Engineer: The target is a type II toxin-antitoxin system RelE/ParE family toxin from Streptococcus.

Target sequence: MDRYKVELAPEVFEQIQSIKNYITVVLQSLVNADRTVERIFDDLERLELFPERGFDADEKVGVQLSKHVKSRGISISKGSYLAFYTIKEDEKLVYVTHLVSSKSDYASLFKL

Starting antibody Fv, numbered sequentially along each chain: VH: EVQLVESGGGLVKPGGSLKLSCAASGFTFSSYKMSWVRQTPEKRLEWVAMITSQFGITYYPDSVKGRFTISRDNAKNTLYLQMSSLRSEDTAMYYCARFDSDIGFDYWGQGTLVTVSS VL: DIQMTQSPASQSASLGESVTITCLASQTIDNKLAWYQQKPGKSPQLLIYAASSLFDGVPSRFSGSGSGTKFSFKISSLQAEDFVSYYCQQYDSSRLTFGGGTKLEIK

Modelled complex:
């Protein structure tokens, strides 16, 4: 069974911090913020196995998210977010490029 | 077969330090979360540290945070627990355990005893 | 942190009977609940995960149920080797917590 190294773009770390801050400050729940961040990292780490199982992210968004490779996507944190990633098969590398709220108009962010 | 073998336990005075090791074999060590769990003389089980597989994120309960440091060396298939500022309430059997977010602690070592006493 | 309240702390039963042990979580943990068996002088061993799934090699006389905050663990047709200690544990969060344990004693 092939195992992949999983890496996160800097922007993904920033989004995770932003999610944590929102839940901590606006929703006033440090416990739920910690649990949500933990689930996000856990779900992202699971991409080490069967990363091809993700949906076609370019199709879902309506544009090609990466110029050289097809982007895939998964639902994470009980469906609250979507993560988009690419697979470099020759390096056995999964690179997570985006993390967005599943309820946001994320498709409009990329269609310009 | 999955094997986890702890070492480094012993008798230490309060305020002292001790480093535990756990040798892992029979699985792809770098792909699993690893943890230390202790059992007190009163037979309570207490989680004391977790380290994730890919991102190396560490978690601790408040009772040990700032005093214990979990680390891993994936090239050597070894998990560590650096303990400092030890207290009598840290006396326990310390288990190395493999963790899976879907399953929990699926495999445990046999433990190493840490006794903190004057 | 999520507190796990396990009851009873001890229970007596006879061979062939059934027993039920409960755990209450202080907040929802969905189905992220495990049950462990610990024989004297040995490390804990996983029996049940995801509240109700049998771990590999575990006899079918062990079962679990529940979700959210209330969970049950049942042993049907007690065998002599079953009179040991049992612990529940939540893993919905990396700040893992265990129940206080239940010692099962032969009547």
């Amino acid at each position: 069974m092939d195992r992949y190294k999983v890496e996160l773009a800097p922007e993904v770390f920033e989004q995770i911090q932003s999610i944590k801050n929102y839940i901590t400050v606006v929703l006033q729940s440090l416990v739920n913020a910690d649990r949500t961040v933990e689930r996000i990292f856990d779900d992202l780490e699971r991409l080490e196995l069967f990363p091809e199982r993700g949906f076609d992210a370019d199709e879902k968004v309506g544009v090609q998210l990466s110029k050289h490779v097809k982007s895939r996507g998964i639902s994470i944190s009980k469906g609250s977010y979507l993560a988009f990633y690419t697979i470099k098969e020759d390096e056995k590398l999964v690179y997570v490029t985006h993390l967005v709220s599943s309820k946001s108009d994320y498709a409009s962010l990329f269609k310009l | 077969e999955v094997q986890l073998v702890e070492s480094g336990g012993g008798l230490v005075k309060p305020g002292g330090s001790l480093k535990l090791s756990c040798a892992a074999s029979g699985f792809t060590f770098s792909s699993y979360k690893m943890s230390w769990v202790r059992q007190t003389p009163e037979k309570r089980l207490e989680w004391v540290a977790m380290i994730t597989s890919q991102f190396g994120i560490t978690y601790y309960p408040d009772s040990v945070k700032g005093r214990f440091t979990i680390s891993r060396d994936n090239a050597k298939n070894t998990l560590y627990l650096q303990m400092s500022s030890l207290r009598s309430e840290d006396t326990a059997m310390y288990y190395c355990a493999r963790f899976d977010s879907d399953i929990g602690f699926d495999y445990w070592g046999q433990g190493t005893l840490v006794t903190v006493s004057s | 942190d999520i507190q796990m309240t396990q009851s009873p702390a001890s229970q007596s039963a006879s061979l062939g009977e059934s027993v039920t042990i409960t755990c209450l979580a202080s907040q929802t943990i969905d189905n992220k609940l495990a049950w462990y068996q610990q024989k004297p002088g040995k490390s804990p061993q996983l029996l049940i995960y995801a509240a109700s799934s049998l771990f590999d090699g575990v006899p079918s006389r062990f079962s679990g149920s529940g979700s959210g905050t209330k969970f049950s663990f049942k042993i049907s047709s007690l065998q002599a080797e079953d009179f040991v200690s049992y612990y529940c544990q939540q893993y919905d969060s990396s700040r893992l917590t265990f129940g206080g344990g239940t010692k099962l004693e032969i009547k």

Analyst: Every structure and binding outcome here is a computed prediction, not an assay result.

Engineer: Would VH Y59V leave binding unaffected?

Analyst: No, predicted binding drops. This CDR-H2 tyrosine only grazes target E38 and F41, yet with valine the antibody has no reliable pose. Such light contacts don't explain the loss.

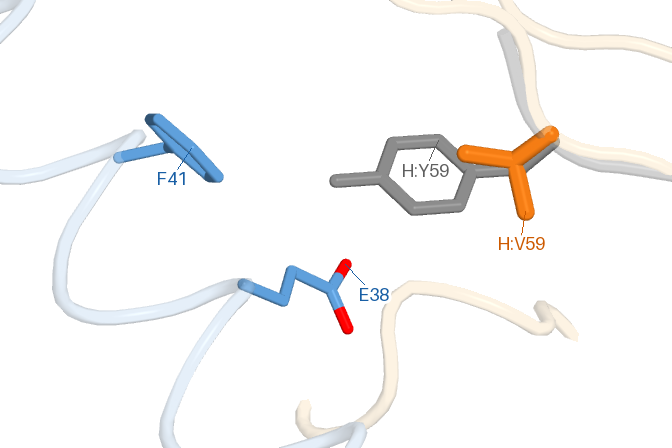
VH Y59V overlaid on the earlier pose near target E38 and F41, with the old side chain gray, the new orange and target residues blue. Dashes in these pictures mark polar contacts in a single prediction; the text counts only contacts that most of the models share.

Engineer: Is binding stronger or weaker with VH S31D?

Analyst: Much weaker, by prediction. The CDR-H1 serine hydrogen-bonds to target R3 and E48, while the variant finds no dependable placement. Aspartate's charge may be unwelcome so near E48.

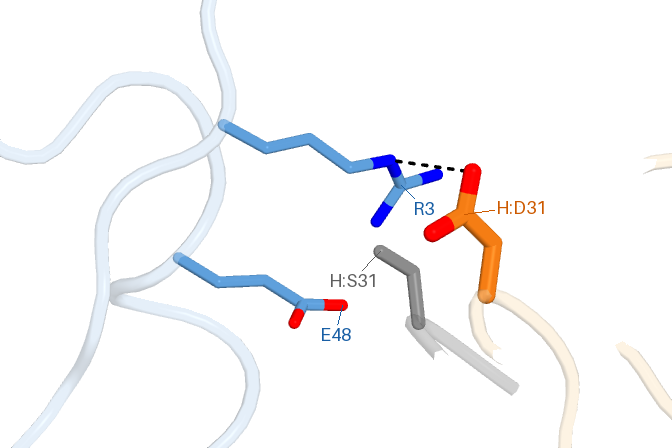
VH S31D with target R3 and E48.

Engineer: In which direction does VH D102Q push binding?

Analyst: Predicted binding stays about level. CDR-H3 gives up a salt bridge to target R46, which glutamine only brushes. Neighboring VH S101 trades its hydrogen bond to target D42 for one to R46, perhaps compensating. The starting design remains the reference.

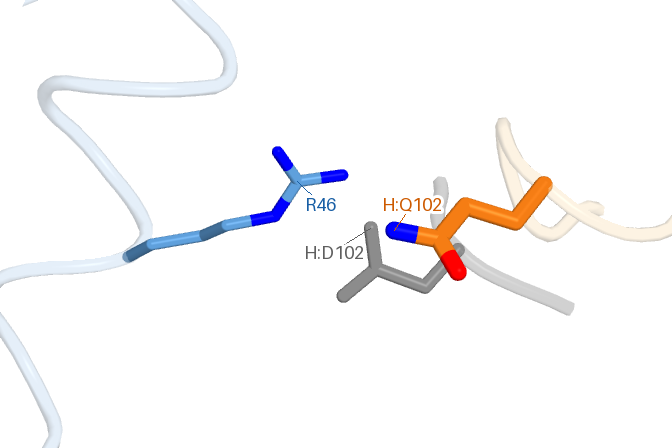
VH D102Q with target R46.

Engineer: Do VH Y32Q and K33H together make a weaker or stronger partner?

Analyst: A far weaker one, the predictions suggest, with no trustworthy pose. In CDR-H1, Y32 has no steady target contact, but K33 forms a salt bridge with target D42. Mostly neutral histidine would replace that charge poorly, though neither swap is tested alone.

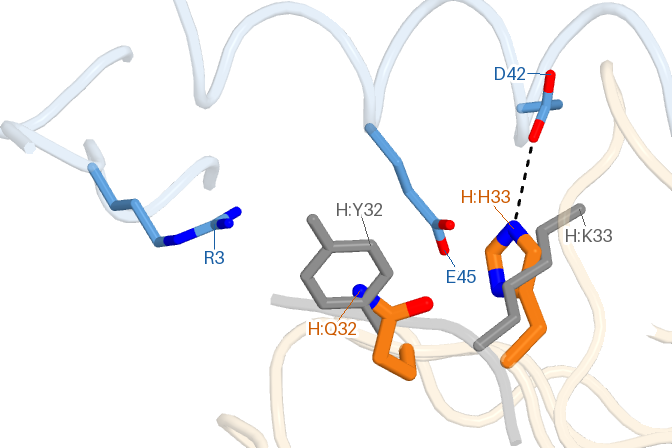
VH Y32Q and K33H with target R3, D42 and E45.

Engineer: Should VH I57L with VL S94L count as a gain-of-binding variant?

Analyst: Yes, the predicted gain is large, and this becomes the reference. In CDR-H2, leucine rests against target F41 as isoleucine does. In CDR-L3, position 94 loses its backbone hydrogen bond to target E38 and now just skims it.

Elsewhere, VH S31 loses its bond to target E48, but salt bridges appear from VH K33 to target E45 and from VL D92 to target R39. The interface may settle more favorably, but neither swap can take the credit alone.

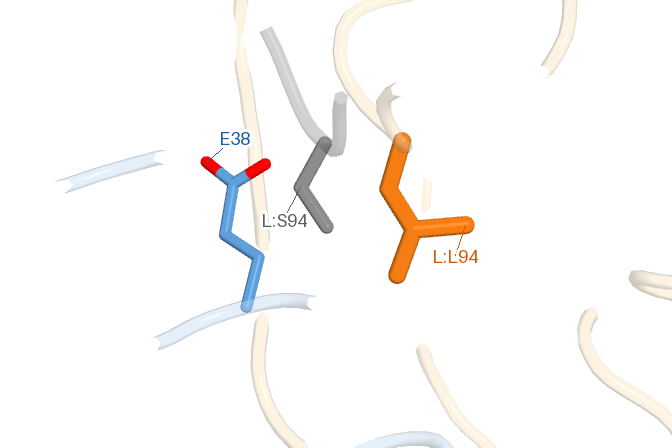
VL S94L with target E38.

Engineer: Is it true that VH F55N would leave binding unchanged?

Analyst: No, computed binding falls sharply. This CDR-H2 ring nestles against target V6, L8, F41, L44 and E45, a largely hydrophobic patch where strand meets helix. Small, polar asparagine presumably cannot cover it, and no convincing pose emerges.

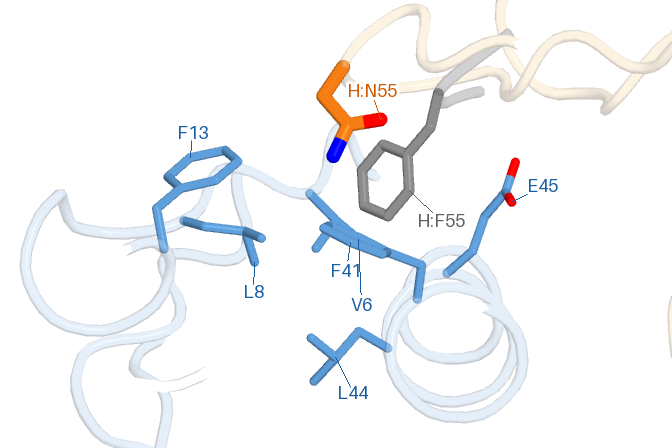
VH F55N with target V6, L8, F13, F41, L44 and E45.

Engineer: Pick the word for VH Q54S: stronger or weaker?

Analyst: Stronger, as modelled, so the swap joins the reference. Serine gives up glutamine's contacts with target Y4 and K5, but keeps hydrogen bonds to E45, E48 and the V6 backbone. It also adds a backbone hydrogen bond with E48. The shorter side chain may let CDR-H2 sit more snugly.

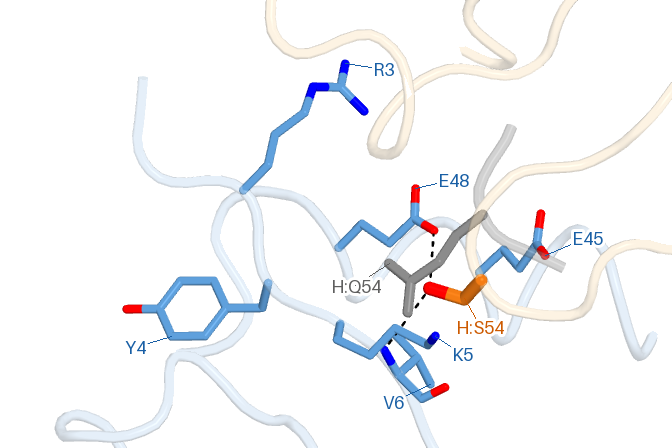
VH Q54S with target R3, Y4, K5, V6, E45 and E48.

Engineer: Which way does VH S31D move binding on this reference?

Analyst: Steeply downward, in the prediction. Aspartate replaces serine's backbone hydrogen bond to target R3 with a salt bridge, and VL D92 gains one to target R35. However, VH S54 loses its hold on target V6. A new charge pair seemingly cannot pay for disturbing the neighboring loop.

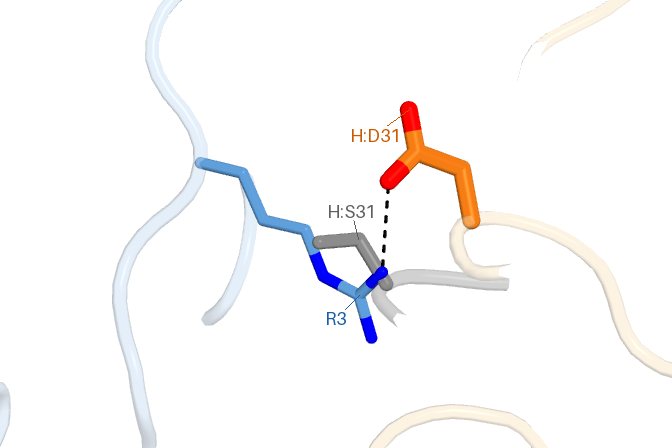
VH S31D with target R3.

Engineer: Is the variant with VH Y59F and D100N a weaker or stronger partner?

Analyst: Far weaker, it appears from the model. Phenylalanine preserves the tyrosine's packing against target E38. In CDR-H3, D100 has a salt bridge to target R3, whereas neutral asparagine makes no lasting contact. The lost charge is the likelier cause, though the missing tyrosine hydroxyl could matter too.

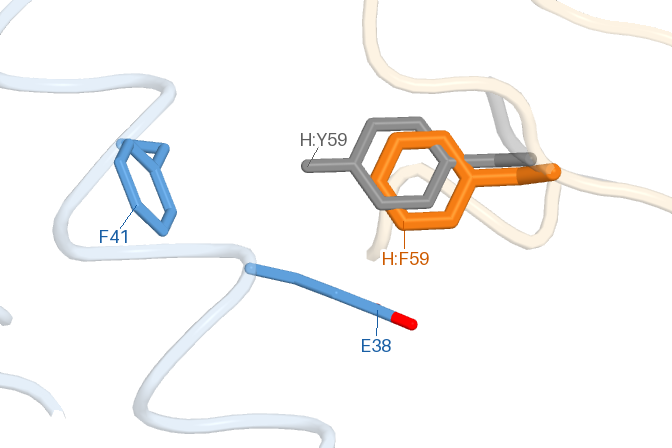
VH Y59F with target E38 and F41.

Engineer: Does VH S101V with VL L94T qualify as a gain of binding?

Analyst: No, it is predicted to lose heavily. In this reference, VH S101 hydrogen-bonds to target D42 and, through backbone, to R46. Valine keeps only the packing against R46. Meanwhile VL 94 exchanges packing on target D42 for a hydrogen bond to E38. Both swaps abandon D42, which may explain the cost.

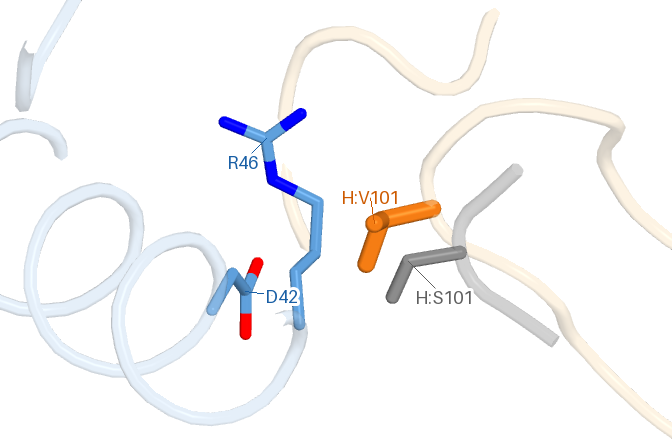
VH S101V with target D42 and R46.

Engineer: Would VH D100E leave binding as it is?

Analyst: No, predicted binding rises, and this becomes the reference. Both acids form a salt bridge with target R3, so the contacts alone don't explain the gain. Glutamate's extra methylene may let it reach the arginine more comfortably.

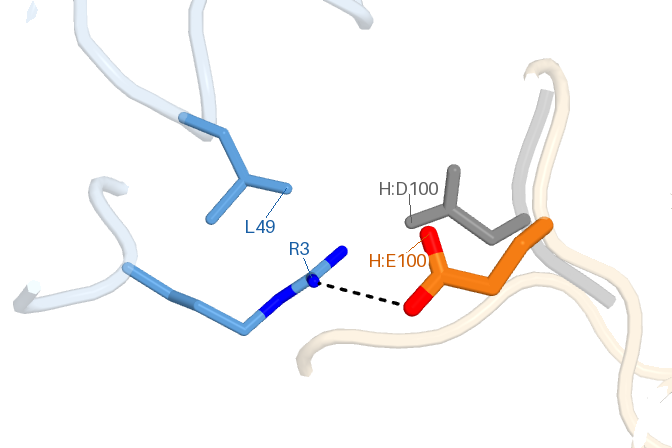
VH D100E with target R3 and L49.

Engineer: Stronger or weaker for VH S53T with VL S93E?

Analyst: Weaker, as computed. In CDR-H2, serine hydrogen-bonds to target E45 and E48. Threonine keeps the E48 bond but holds E45 through backbone instead. In CDR-L3, glutamate turns a glancing contact with target R35 into a salt bridge, which is apparently not enough to carry the pair.

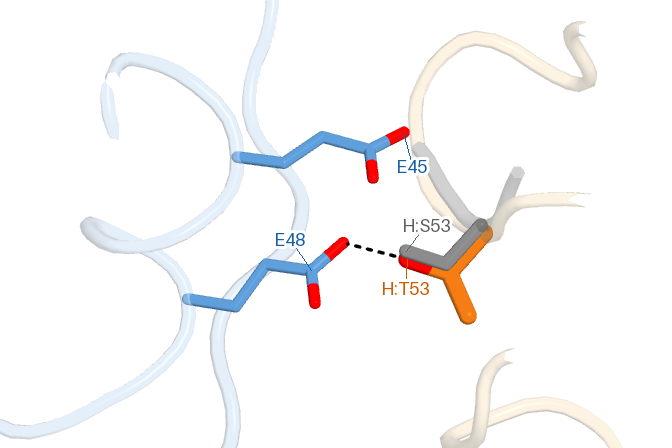
VH S53T with target E45 and E48.

Engineer: Where does VH S101R take binding?

Analyst: Essentially nowhere, by prediction, so the reference keeps serine. Arginine replaces the hydrogen bonds to target D42 and R46 with a salt bridge to D42, but puts positive charge beside R46. VL D30 also loses its salt bridge to target K78. The effects plausibly cancel.

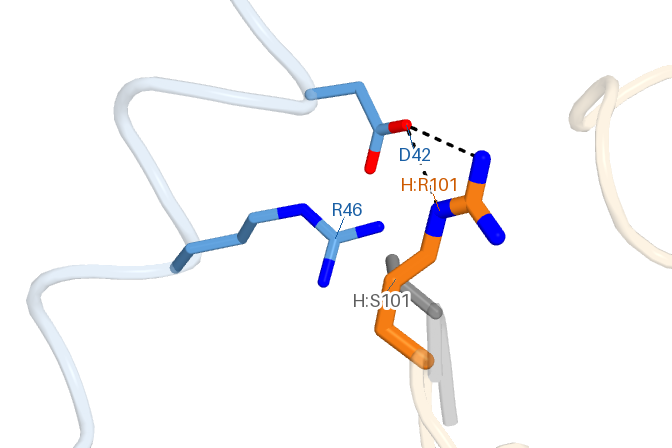
VH S101R with target D42 and R46.

Engineer: Does VH S53T alone make a weaker or stronger partner?

Analyst: A much weaker one, the model suggests. Again the bond to target E45 shifts to backbone, and here VH S54 stops packing against E45. Threonine's added methyl may crowd this turn. Since the earlier pair loses less, VL S93E probably softens the damage.

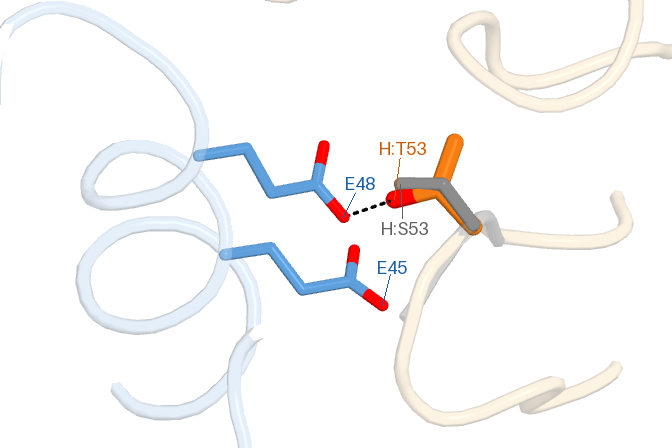
VH S53T with target E45 and E48.

Engineer: Should VH K33R with VL L94R be considered a gain-of-binding variant?

Analyst: No, the predicted loss is large. VH R33 retains lysine's salt bridges to target D42 and E45, and VL R94 adds one to D42, where leucine only packs. But VH S53 loses its hydrogen bond to target E45, and VH S101 loses those to D42 and R46. Two bulky cations may displace these small partners.

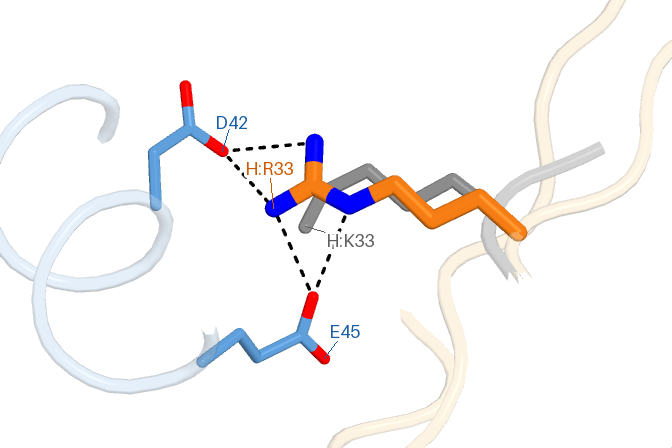
VH K33R with target D42 and E45.

Engineer: Would VL L94K by itself leave binding unaffected?

Analyst: No, computed binding drops. Lysine also packs against target E38 and D42 and forms a salt bridge with D42. Yet the hydrogen bonds from VH S53 to target E45 and VH S101 to target R46 disappear, as does the salt bridge from VL D1 to target R35. A long cation here seems to unsettle the surrounding network.

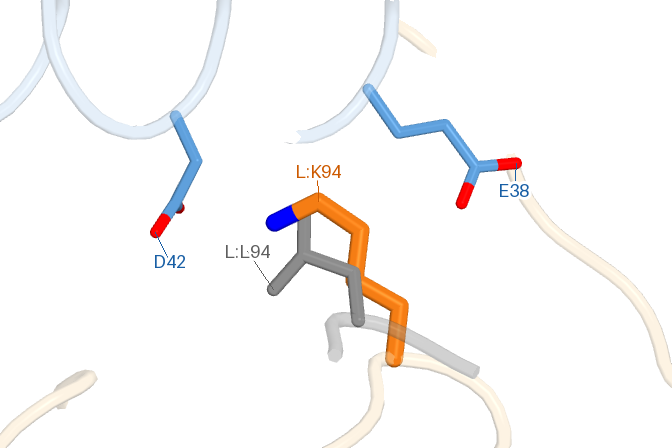
VL L94K with target E38 and D42.

Engineer: Which design comes out best overall?

Analyst: The one carrying VH Q54S, I57L and D100E with VL S94L. It has a confidently modelled interface and is predicted to bind far better than the start.

Final sequences: VH: EVQLVESGGGLVKPGGSLKLSCAASGFTFSSYKMSWVRQTPEKRLEWVAMITSSFGLTYYPDSVKGRFTISRDNAKNTLYLQMSSLRSEDTAMYYCARFESDIGFDYWGQGTLVTVSS VL: DIQMTQSPASQSASLGESVTITCLASQTIDNKLAWYQQKPGKSPQLLIYAASSLFDGVPSRFSGSGSGTKFSFKISSLQAEDFVSYYCQQYDSLRLTFGGGTKLEIK

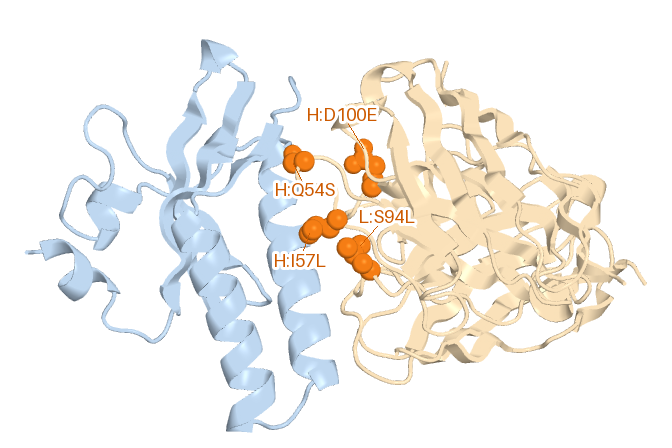
The final complex, with the target pale blue, the binder pale orange and side chains changed from the start as orange spheres.

Engineer: What does this target want from a binder?

Analyst: The predictions favor a hydrophobic anchor surrounded by well-fitted polar contacts. Phenylalanine at VH 55 covers the target patch around V6, L8, F41 and L44, with VH L57 and Y59 alongside. Small serines at VH 53 and 54 suit target E45 and E48. Lysine at VH 33 pairs with target D42 and E45, and glutamate at VH 100 meets target R3. Target D42 also takes a polar partner at VH 101 and packing from leucine at VL 94.

The predictions tolerate glutamine at VH 102 and arginine at VH 101. They disfavor aspartate at VH 31, threonine at VH 53, asparagine at VH 55, valine at VH 59 and a positive charge at VL 94. Extra salt bridges appear to be a poor bargain when they cost the hydrogen bonds and packing already in place.